A binder for this site on endoribonuclease YbeY from Betaproteobacteria faces a chemically mixed surface. Aromatic and aliphatic side chains lie among charged and amide groups across helices, strands and loops, so burying nonpolar area also risks stripping water from groups that then need new partners.

Target sequence: MSFVTRWSAALWMLMNVIPASKLEISLQRGPGIARWPIATGRLRRWVRLALEDEPARLNLRLVGSEEARQLNRQWRQADKATNVLTFAYREQPPWDADIVFCLPVIEAECQRAELPIERHMAHLLIHGVLHARGMDHELASMAAVMEAREVALMSRLRMPDPYKAMDAGA

Starting nanobody (VHH) sequence: QVQLVESGGGLVQAGGSLRLSCAASGFTDSALMDAWYRQAPGKEREWVAAILTFLGETKYADSVKGRFTISRDNAKNTVYLQMNSLKPEDTAVYYCYVRSSGKYWGQGTQVTVSA

Backbone model:
């Protein structure tokens, strides 16, 4: 989304010549999605937190029931432990990635675990951004490192440890 | 058993065109993403183009937008990279990448663009 405002021509030109280290966040919705379940200003702030001052171009896409149904087998095969898929394009900053969130799966998880969608989305968004930054959890040792970072970032949002919240006897 | 076989690389003069192919075999699941990466001598590997298969969307690095086109022939399980208006800066080894349940790389094909 371009920030086209009633700026002076000089200020507008300055904003458009900012070095490649700037942060660009695009929010997209697939067919049938009326709105994000979290205010977009909050989503952008969470992304900035999870990037920890690193420059990036990130596209966040929320997909609905039709896309989720088409992807059901692929989605489950690619990452059984997550309902977010990250397609990272760079191996160093500035980062470049697409992060895809499956809303029907996220909502079902919130209902089953009795989680507020705000907390669950914050965790999944942090998870996706860490993947965009090249973090990986394929090995158990790397998974522990990544989870610890997620907990630390959630704490900065004043949100509880997401891994303990999911243990609560759903 | 999974194999990605690139072809179509070679030497071409600046301004010319090449089409790279990546034939995939041995997969038991559907791709989530097909992509091309490249690595020039002395530089880090960089992304060039991708198809997000489940979304039907194509994405391009800024350096190649308008000149390169990624496409897929599902019947042949083959991904293509059409490279037009080639520049010496496009000289690199080009790698095919497939993300499915796993992450798979081809062995690469050399593209050399002479001035």
């Amino acid at each position: 989304m371009s920030f086209v405002t009633r700026w002076s021509a000089a200020l507008w030109m300055l904003m458009n010549v900012i070095p490649a280290s700037k942060l660009e966040i695009s929010l997209q919705r697939g067919p049938g999605i009326a709105r994000w379940p979290i205010a977009t200003g909050r989503l952008r702030r969470w992304v900035r937190l999870a990037l920890e001052d690193e420059p990036a171009r990130l596209n966040l896409r929320l997909v609905g029931s039709e896309e989720a149904r088409q992807l059901n087998r692929q989605w489950r095969q690619a990452d059984k432990a997550t309902n977010v898929l990250t397609f990272a394009y760079r191996e160093q900053p500035p980062w470049d990635a697409d992060i895809v969130f499956c809303l029907p799966v996220i909502e079902a998880e919130c209902q089953r675990a009795e989680l507020p969608i705000e907390r669950h989305m914050a965790h999944l968004l942090i998870h996706g951004v860490l993947h965009a930054r090249g973090m990986d959890h394929e090995l158990a040792s790397m998974a522990a490192v990544m989870e610890a970072r997620e907990v630390a970032l959630m704490s900065r949002l004043r949100m509880p440890d997401p891994y303990k919240a999911m243990d609560a006897g759903a | 058993q999974v194999q990605l076989v690139e072809s179509g690389g070679g030497l071409v003069q600046a301004g010319g065109s090449l089409r790279l192919s990546c034939a995939a075999s041995g997969f038991t699941d559907s791709a989530l993403m097909d992509a091309w990466y490249r690595q020039a001598p002395g530089k880090e590997r960089e992304w060039v183009a991708a198809i997000l298969t489940f979304l039907g969307e194509t994405k391009y690095a800024d350096s190649v937008k308008g000149r390169f086109t990624i496409s897929r022939d599902n019947a042949k399980n083959t991904v293509y990279l059409q490279m037009n208006s080639l520049k010496p800066e496009d000289t690199a080894v080009y790698y095919c990448y497939v993300r499915s349940s796993g992450k798979y790389w081809g062995q690469g094909t050399q593209v050399t663009v002479s001035a």

All structures and effects on binding described here are computed, and none is measured. Residues are numbered sequentially along each chain, not by an antibody scheme. Each candidate is made from and compared with the reference, the best design up to that point, and its mutations are carried forward only where stated.

The first candidate combines D29A in CDR1 with F54G in CDR2 and is a far poorer predicted binder. In the starting nanobody, Asp29 only grazes target Gln77, whereas Phe54 rests against target Leu71, Phe87 and Val100. The mutant cannot be placed reliably on the target. Removing the ring from this hydrophobic patch is the likelier cause, although the two mutations are not separated.

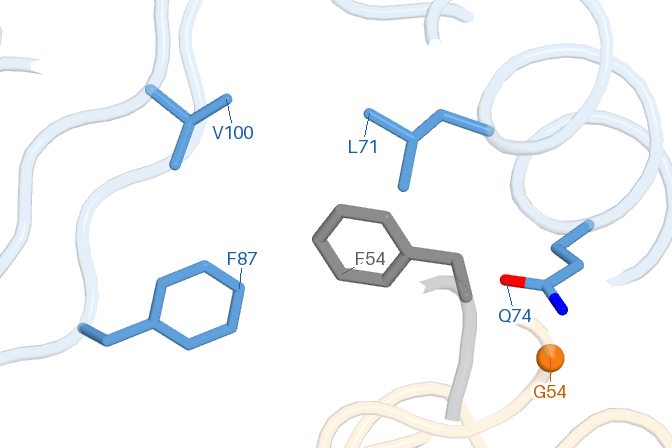
F54G beside target Leu71, Gln74, Phe87 and Val100, with the old side chain in gray, the new residue in orange and the target in blue. In every panel, a dashed line is a polar contact in that particular model; the text counts only contacts that most of the models share.

M33I, in CDR1, is expected to reduce affinity sharply. Binder Met33 lies against target Phe87, and with isoleucine no dependable binding mode emerges. Both residues are hydrophobic, which suggests that the length or flexibility of methionine matters here.

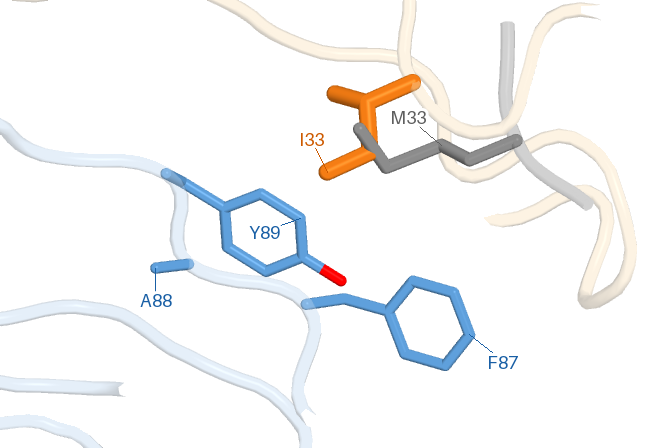
M33I with target Phe87, Ala88 and Tyr89.

With E57H in CDR2 and R99Q in CDR3, the next candidate comes out ahead in the prediction. Binder Glu57 forms a salt bridge with target Arg61, which histidine hardly reaches. Gln99 keeps the arginine's hydrogen bond to the backbone of target Thr86 and adds contact with Phe87, while binder Lys59 settles against target Tyr89. The added packing may outweigh the lost ion pair, but neither mutation can be credited alone. Both enter the reference.

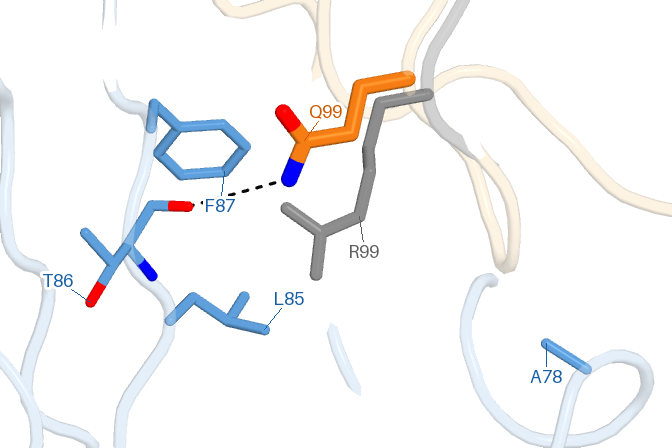
R99Q with target Ala78, Leu85, Thr86 and Phe87.

S30P, in CDR1, leaves predicted affinity about the same. Proline sits more fully against target Gln74 than serine does, but the closer contact brings no evident benefit, and Ser30 stays.

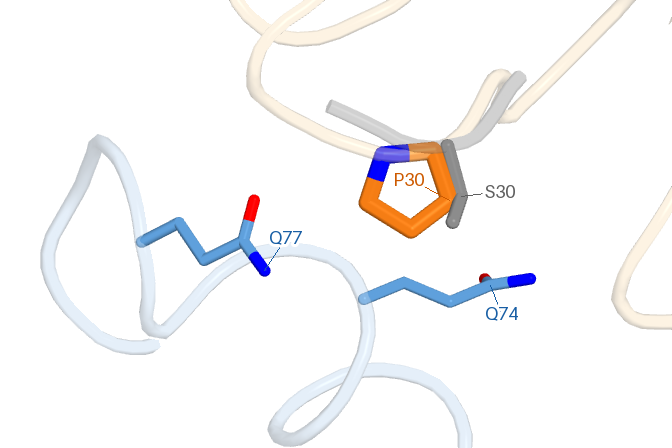
S30P near target Gln74 and Gln77.

Pairing D29V in CDR1 with L52I in CDR2 gives a better predicted binder. Binder position 29 remains peripheral, brushing target Gln74 and Arg76 instead of Gln74 and Gln77. Ile52 meets target Phe87 and Asp98 just as leucine does, and binder Leu32 loses its packing against target Gln74. These contacts do not explain the gain. Both mutations are carried forward.

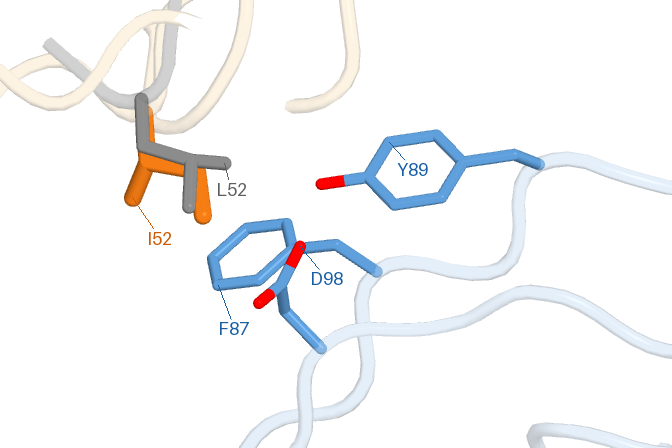
L52I with target Phe87, Tyr89 and Asp98.

The candidate carrying I52F in CDR2 and S101V in CDR3 comes out far behind in the prediction. In the reference, Ile52 adjoins target Phe87 and Asp98, and Ser101 just reaches target Trp75. The mutant yields no trustworthy complex. A phenyl ring may be too bulky at position 52, though the valine could also contribute.

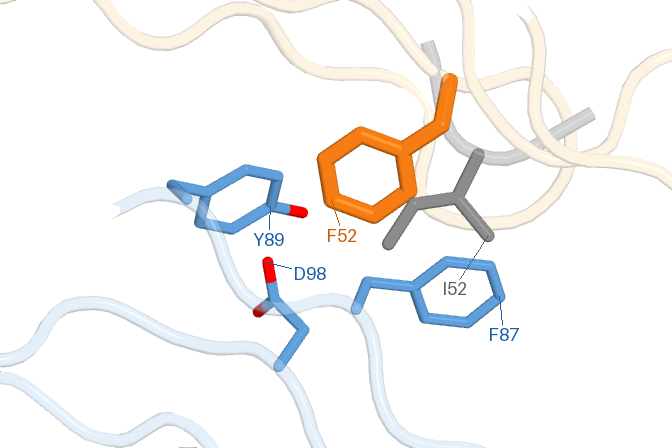
I52F with target Phe87, Tyr89 and Asp98.

I52T, together with S100A in CDR3, is expected to reduce affinity greatly. Threonine gives up the isoleucine's contacts with target Phe87 and Asp98 and only skims Tyr89. Binder position 100 stays at the fringe of target Trp75 with either side chain, so the uncompensated loss at position 52 is the more plausible explanation.

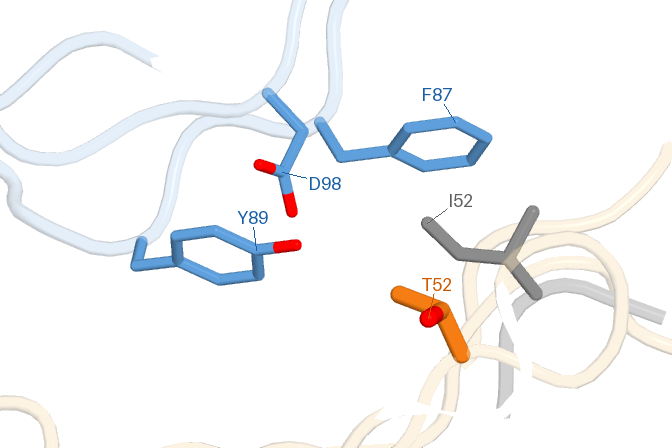
I52T with target Phe87, Tyr89 and Asp98.

I52N on its own is expected to enhance affinity greatly. Asparagine also gives up the packing against target Phe87 and Asp98, but it forms a hydrogen bond to Tyr89. Elsewhere, binder Leu32 gains contact with target Leu71 and Gln74, and binder Tyr37 with target Glu91. Binder Leu55 leaves target Glu67, and the salt bridges from binder Lys59 and Asp62 to target Asp98 and Arg57, respectively, are lost. The amide may have the reach and geometry to engage the tyrosine while letting neighbouring residues seat more favorably. This candidate becomes the reference.

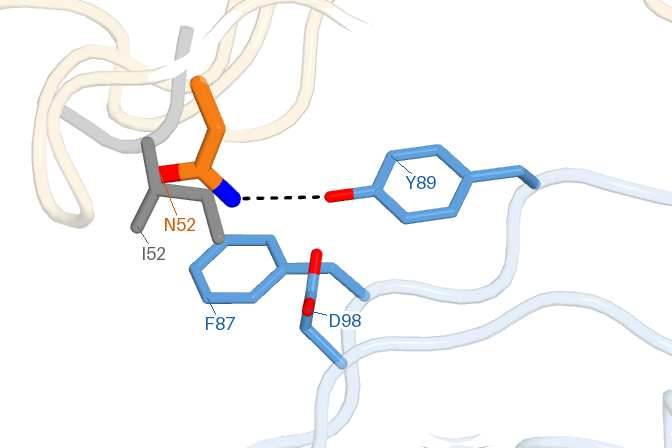
I52N with target Phe87, Tyr89 and Asp98.

A50Q in CDR2 and S100I in CDR3 together make a much poorer predicted binder. Beforehand, binder Ala50 lies directly against target Tyr89, while Ser100 has only a glancing contact with target Trp75. Afterwards, the nanobody has no reliable placement. Glutamine may crowd the tyrosine where a methyl group fits, but its effect is not isolated.

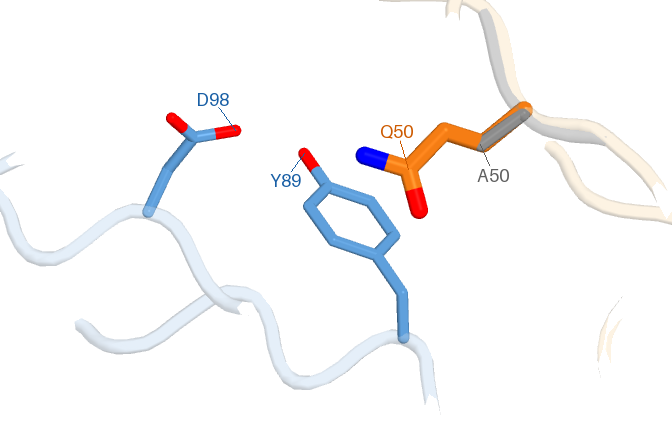
A50Q, laid onto the reference pose, with target Tyr89 and Asp98.

A31P, in CDR1, falls far behind in the prediction. Binder Ala31 has no consistent partner on the target, and proline merely brushes target Gln74, so the contacts leave the result unexplained. Proline restricts the backbone and removes an amide hydrogen, which could disturb the loop that presents binder Leu32 and Met33.

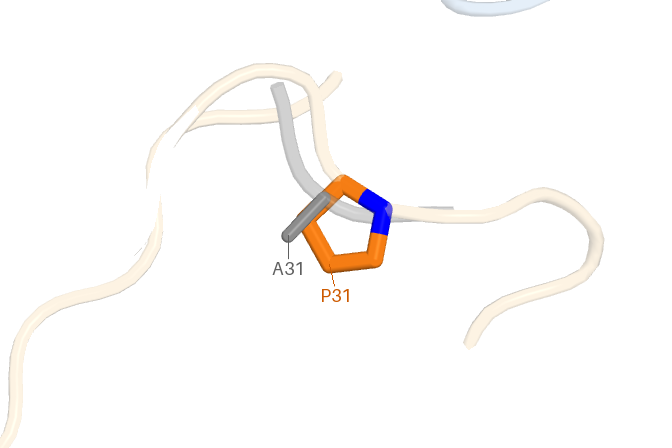
A31P, with no target residue close enough to be drawn.

Combining M33L in CDR1 with S101M in CDR3 is expected to reduce affinity substantially. Binder Met33 now spans target Phe87 and Tyr89, and leucine retains only Tyr89. Met101 exchanges the serine's packing against target Trp75 for faint contacts with Arg76 and Glu138. Among other changes, binder Asn52 gains a hydrogen bond to target Asp98, while binder Leu32 moves from target Leu71 to Leu85. The paired mutations cannot be disentangled, but the result agrees with M33I in suggesting that branched side chains replace this methionine poorly.

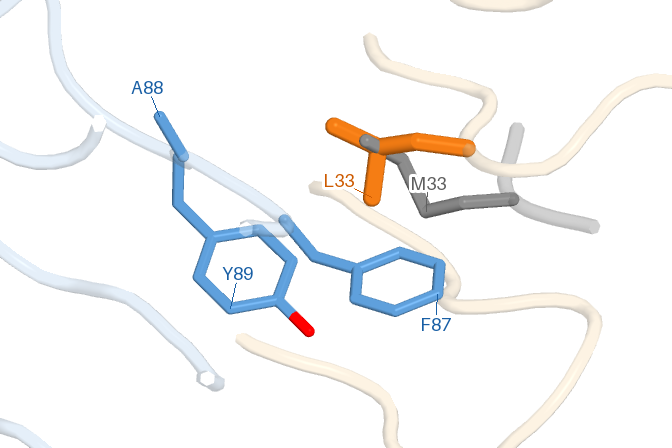
M33L with target Phe87, Ala88 and Tyr89.

The candidate with S30Y in CDR1 and S100V in CDR3 comes out behind in the prediction. Where serine scarcely reaches target Gln74, Tyr30 makes a backbone-to-backbone hydrogen bond with it and lies against both Gln74 and Trp75. Val100 loses the serine's marginal contact with target Trp75. The nanobody also shifts, parting its Leu32 from target Leu71 and Gln74 and its Met33 from target Phe87. New contacts at the rim appear to come at the expense of more useful central ones.

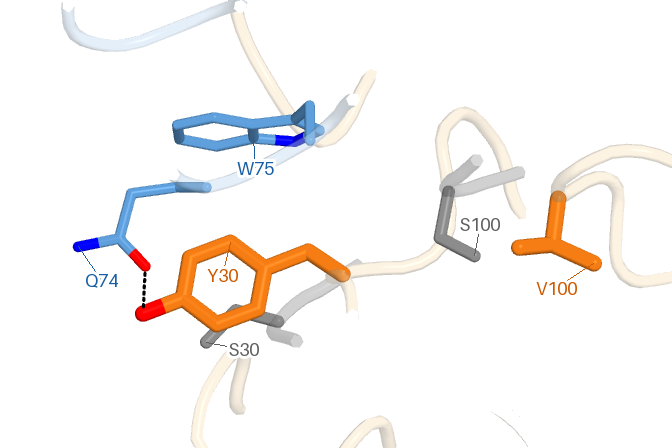
S30Y and S100V with target Gln74 and Trp75.

V29Y in CDR1 plus F54L in CDR2 yields a far poorer predicted binder. Position 29 touches the target only lightly in either form. Binder Phe54 covers target Glu67, Gln70, Leu71 and Val100, of which leucine keeps only Leu71, and binder Leu32, Tyr37 and Glu44 also lose contacts. As with F54G, a second mutation clouds the attribution, but both results point to a need for the broad aromatic ring.

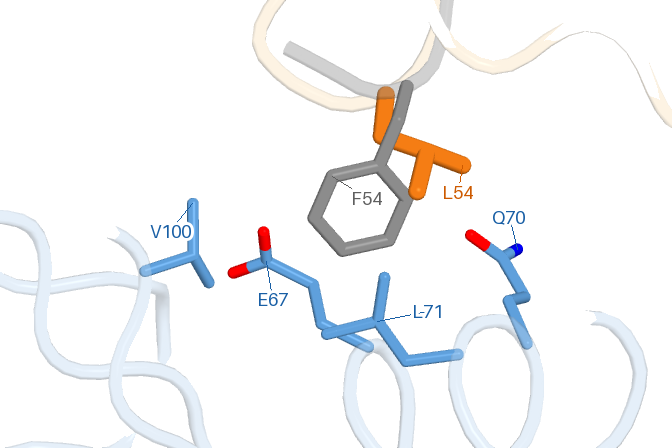
F54L with target Glu67, Gln70, Leu71 and Val100.

When N52S in CDR2 is joined by S101R in CDR3, predicted affinity drops steeply. The mutations replace the binder residues that hydrogen-bond to target Tyr89 and rest against target Trp75, and no convincing complex results. Serine may be too short to keep the bond, arginine may be too large for its site, or both.

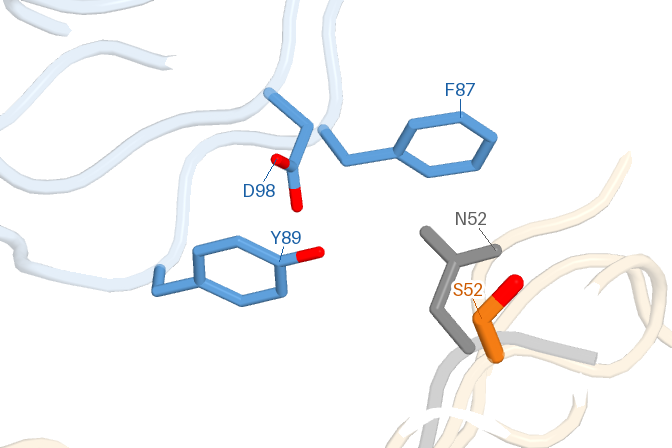
N52S, laid onto the reference pose, with target Phe87, Tyr89 and Asp98.

V29L in CDR1 with S101N in CDR3 comes out about level in the prediction. Leu29 loses the valine's slight contacts with target Arg73 and Gln74. Asn101 trades packing against target Trp75 for light contacts along Gln74 to Gln77, while binder Gln99 picks up Trp75, perhaps in compensation. The reference is unchanged.

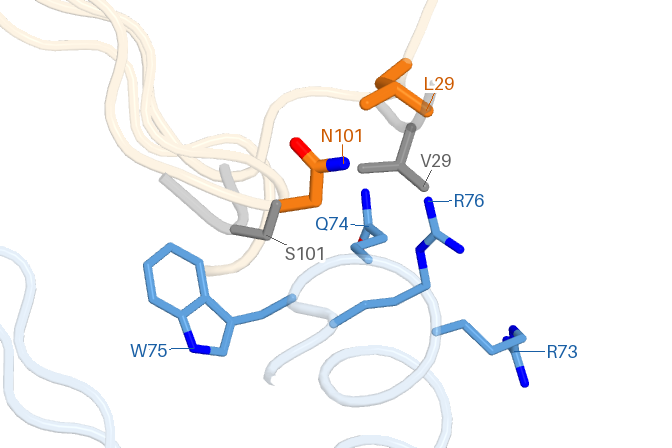
S101N and V29L with target Arg73, Gln74, Trp75 and Arg76.

L55R, in CDR2, is expected to reduce affinity severely. Binder Leu55 nestles among target Arg61, Phe87, Asp98 and Val100, and the arginine variant finds no dependable orientation. Despite the nearby aspartate, a positive charge probably fits badly next to Arg61 and the nonpolar side chains.

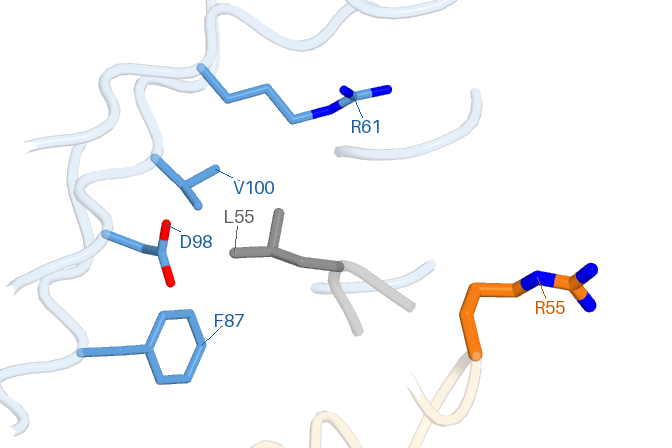
L55R, laid onto the reference pose, with target Arg61, Phe87, Asp98 and Val100.

L55Y, at the same position, is neither a better nor a poorer predicted binder. Tyrosine keeps contact with target Arg61, Phe87 and Val100, leaves Asp98, and reaches Glu67 with both packing and a hydrogen bond. The nanobody shifts and gains hydrogen bonds through its Ser30, Tyr37 and Trp47, but its Leu32 loses target Leu71 and Gln74 and its Met33 loses target Phe87. Gains and losses seem to cancel, and Leu55 is retained.

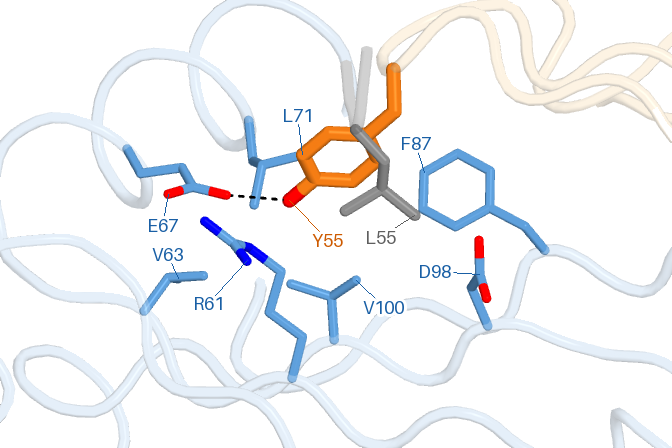
L55Y with target Arg61, Glu67, Phe87, Asp98, Val100 and their neighbours.

The best design overall carries D29V, L52N (by way of isoleucine), E57H and R99Q. It is a far better predicted binder than the starting nanobody, and its interface is modelled with confidence.

Final sequence: QVQLVESGGGLVQAGGSLRLSCAASGFTVSALMDAWYRQAPGKEREWVAAINTFLGHTKYADSVKGRFTISRDNAKNTVYLQMNSLKPEDTAVYYCYVQSSGKYWGQGTQVTVSA

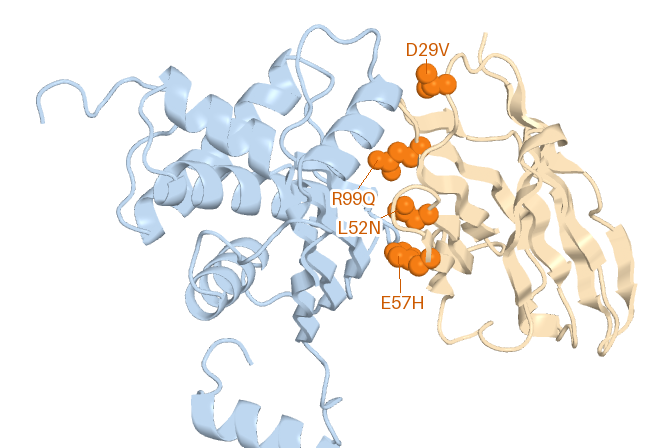
The final complex, with the target in pale blue, the binder in pale orange and the side chains that differ from the start as orange spheres.

The predictions favor a binder that covers target Leu71, Phe87, Tyr89 and Val100 with closely fitted nonpolar side chains. On the nanobody, this means leucine at 32, flexible methionine at 33, probably a small residue at 50 and an aromatic ring at 54, and a large uncharged residue such as leucine or tyrosine at 55. Among polar residues, the clearest preference is for Asn52, hydrogen-bonded to target Tyr89. In the final model, binder Gln99 also bonds to the backbone of target Thr86 and binder His57 to target Asp98, while framework Tyr37, Glu44, Arg45 and Trp47, none of them varied here, hold the target loop from Tyr89 to Gln92.

The predictions disfavor branching at binder position 33, proline at 31 and arginine at 55. On the weaker evidence of paired mutations, they also disfavor shrinking 54 or placing phenylalanine, threonine or serine at 52. Positions 29, 30 and 101 tolerate some substitutions, and several salt bridges appear dispensable, but added contacts bring no predicted benefit when they draw binder Leu32 and Met33 away from target Leu71 and Phe87.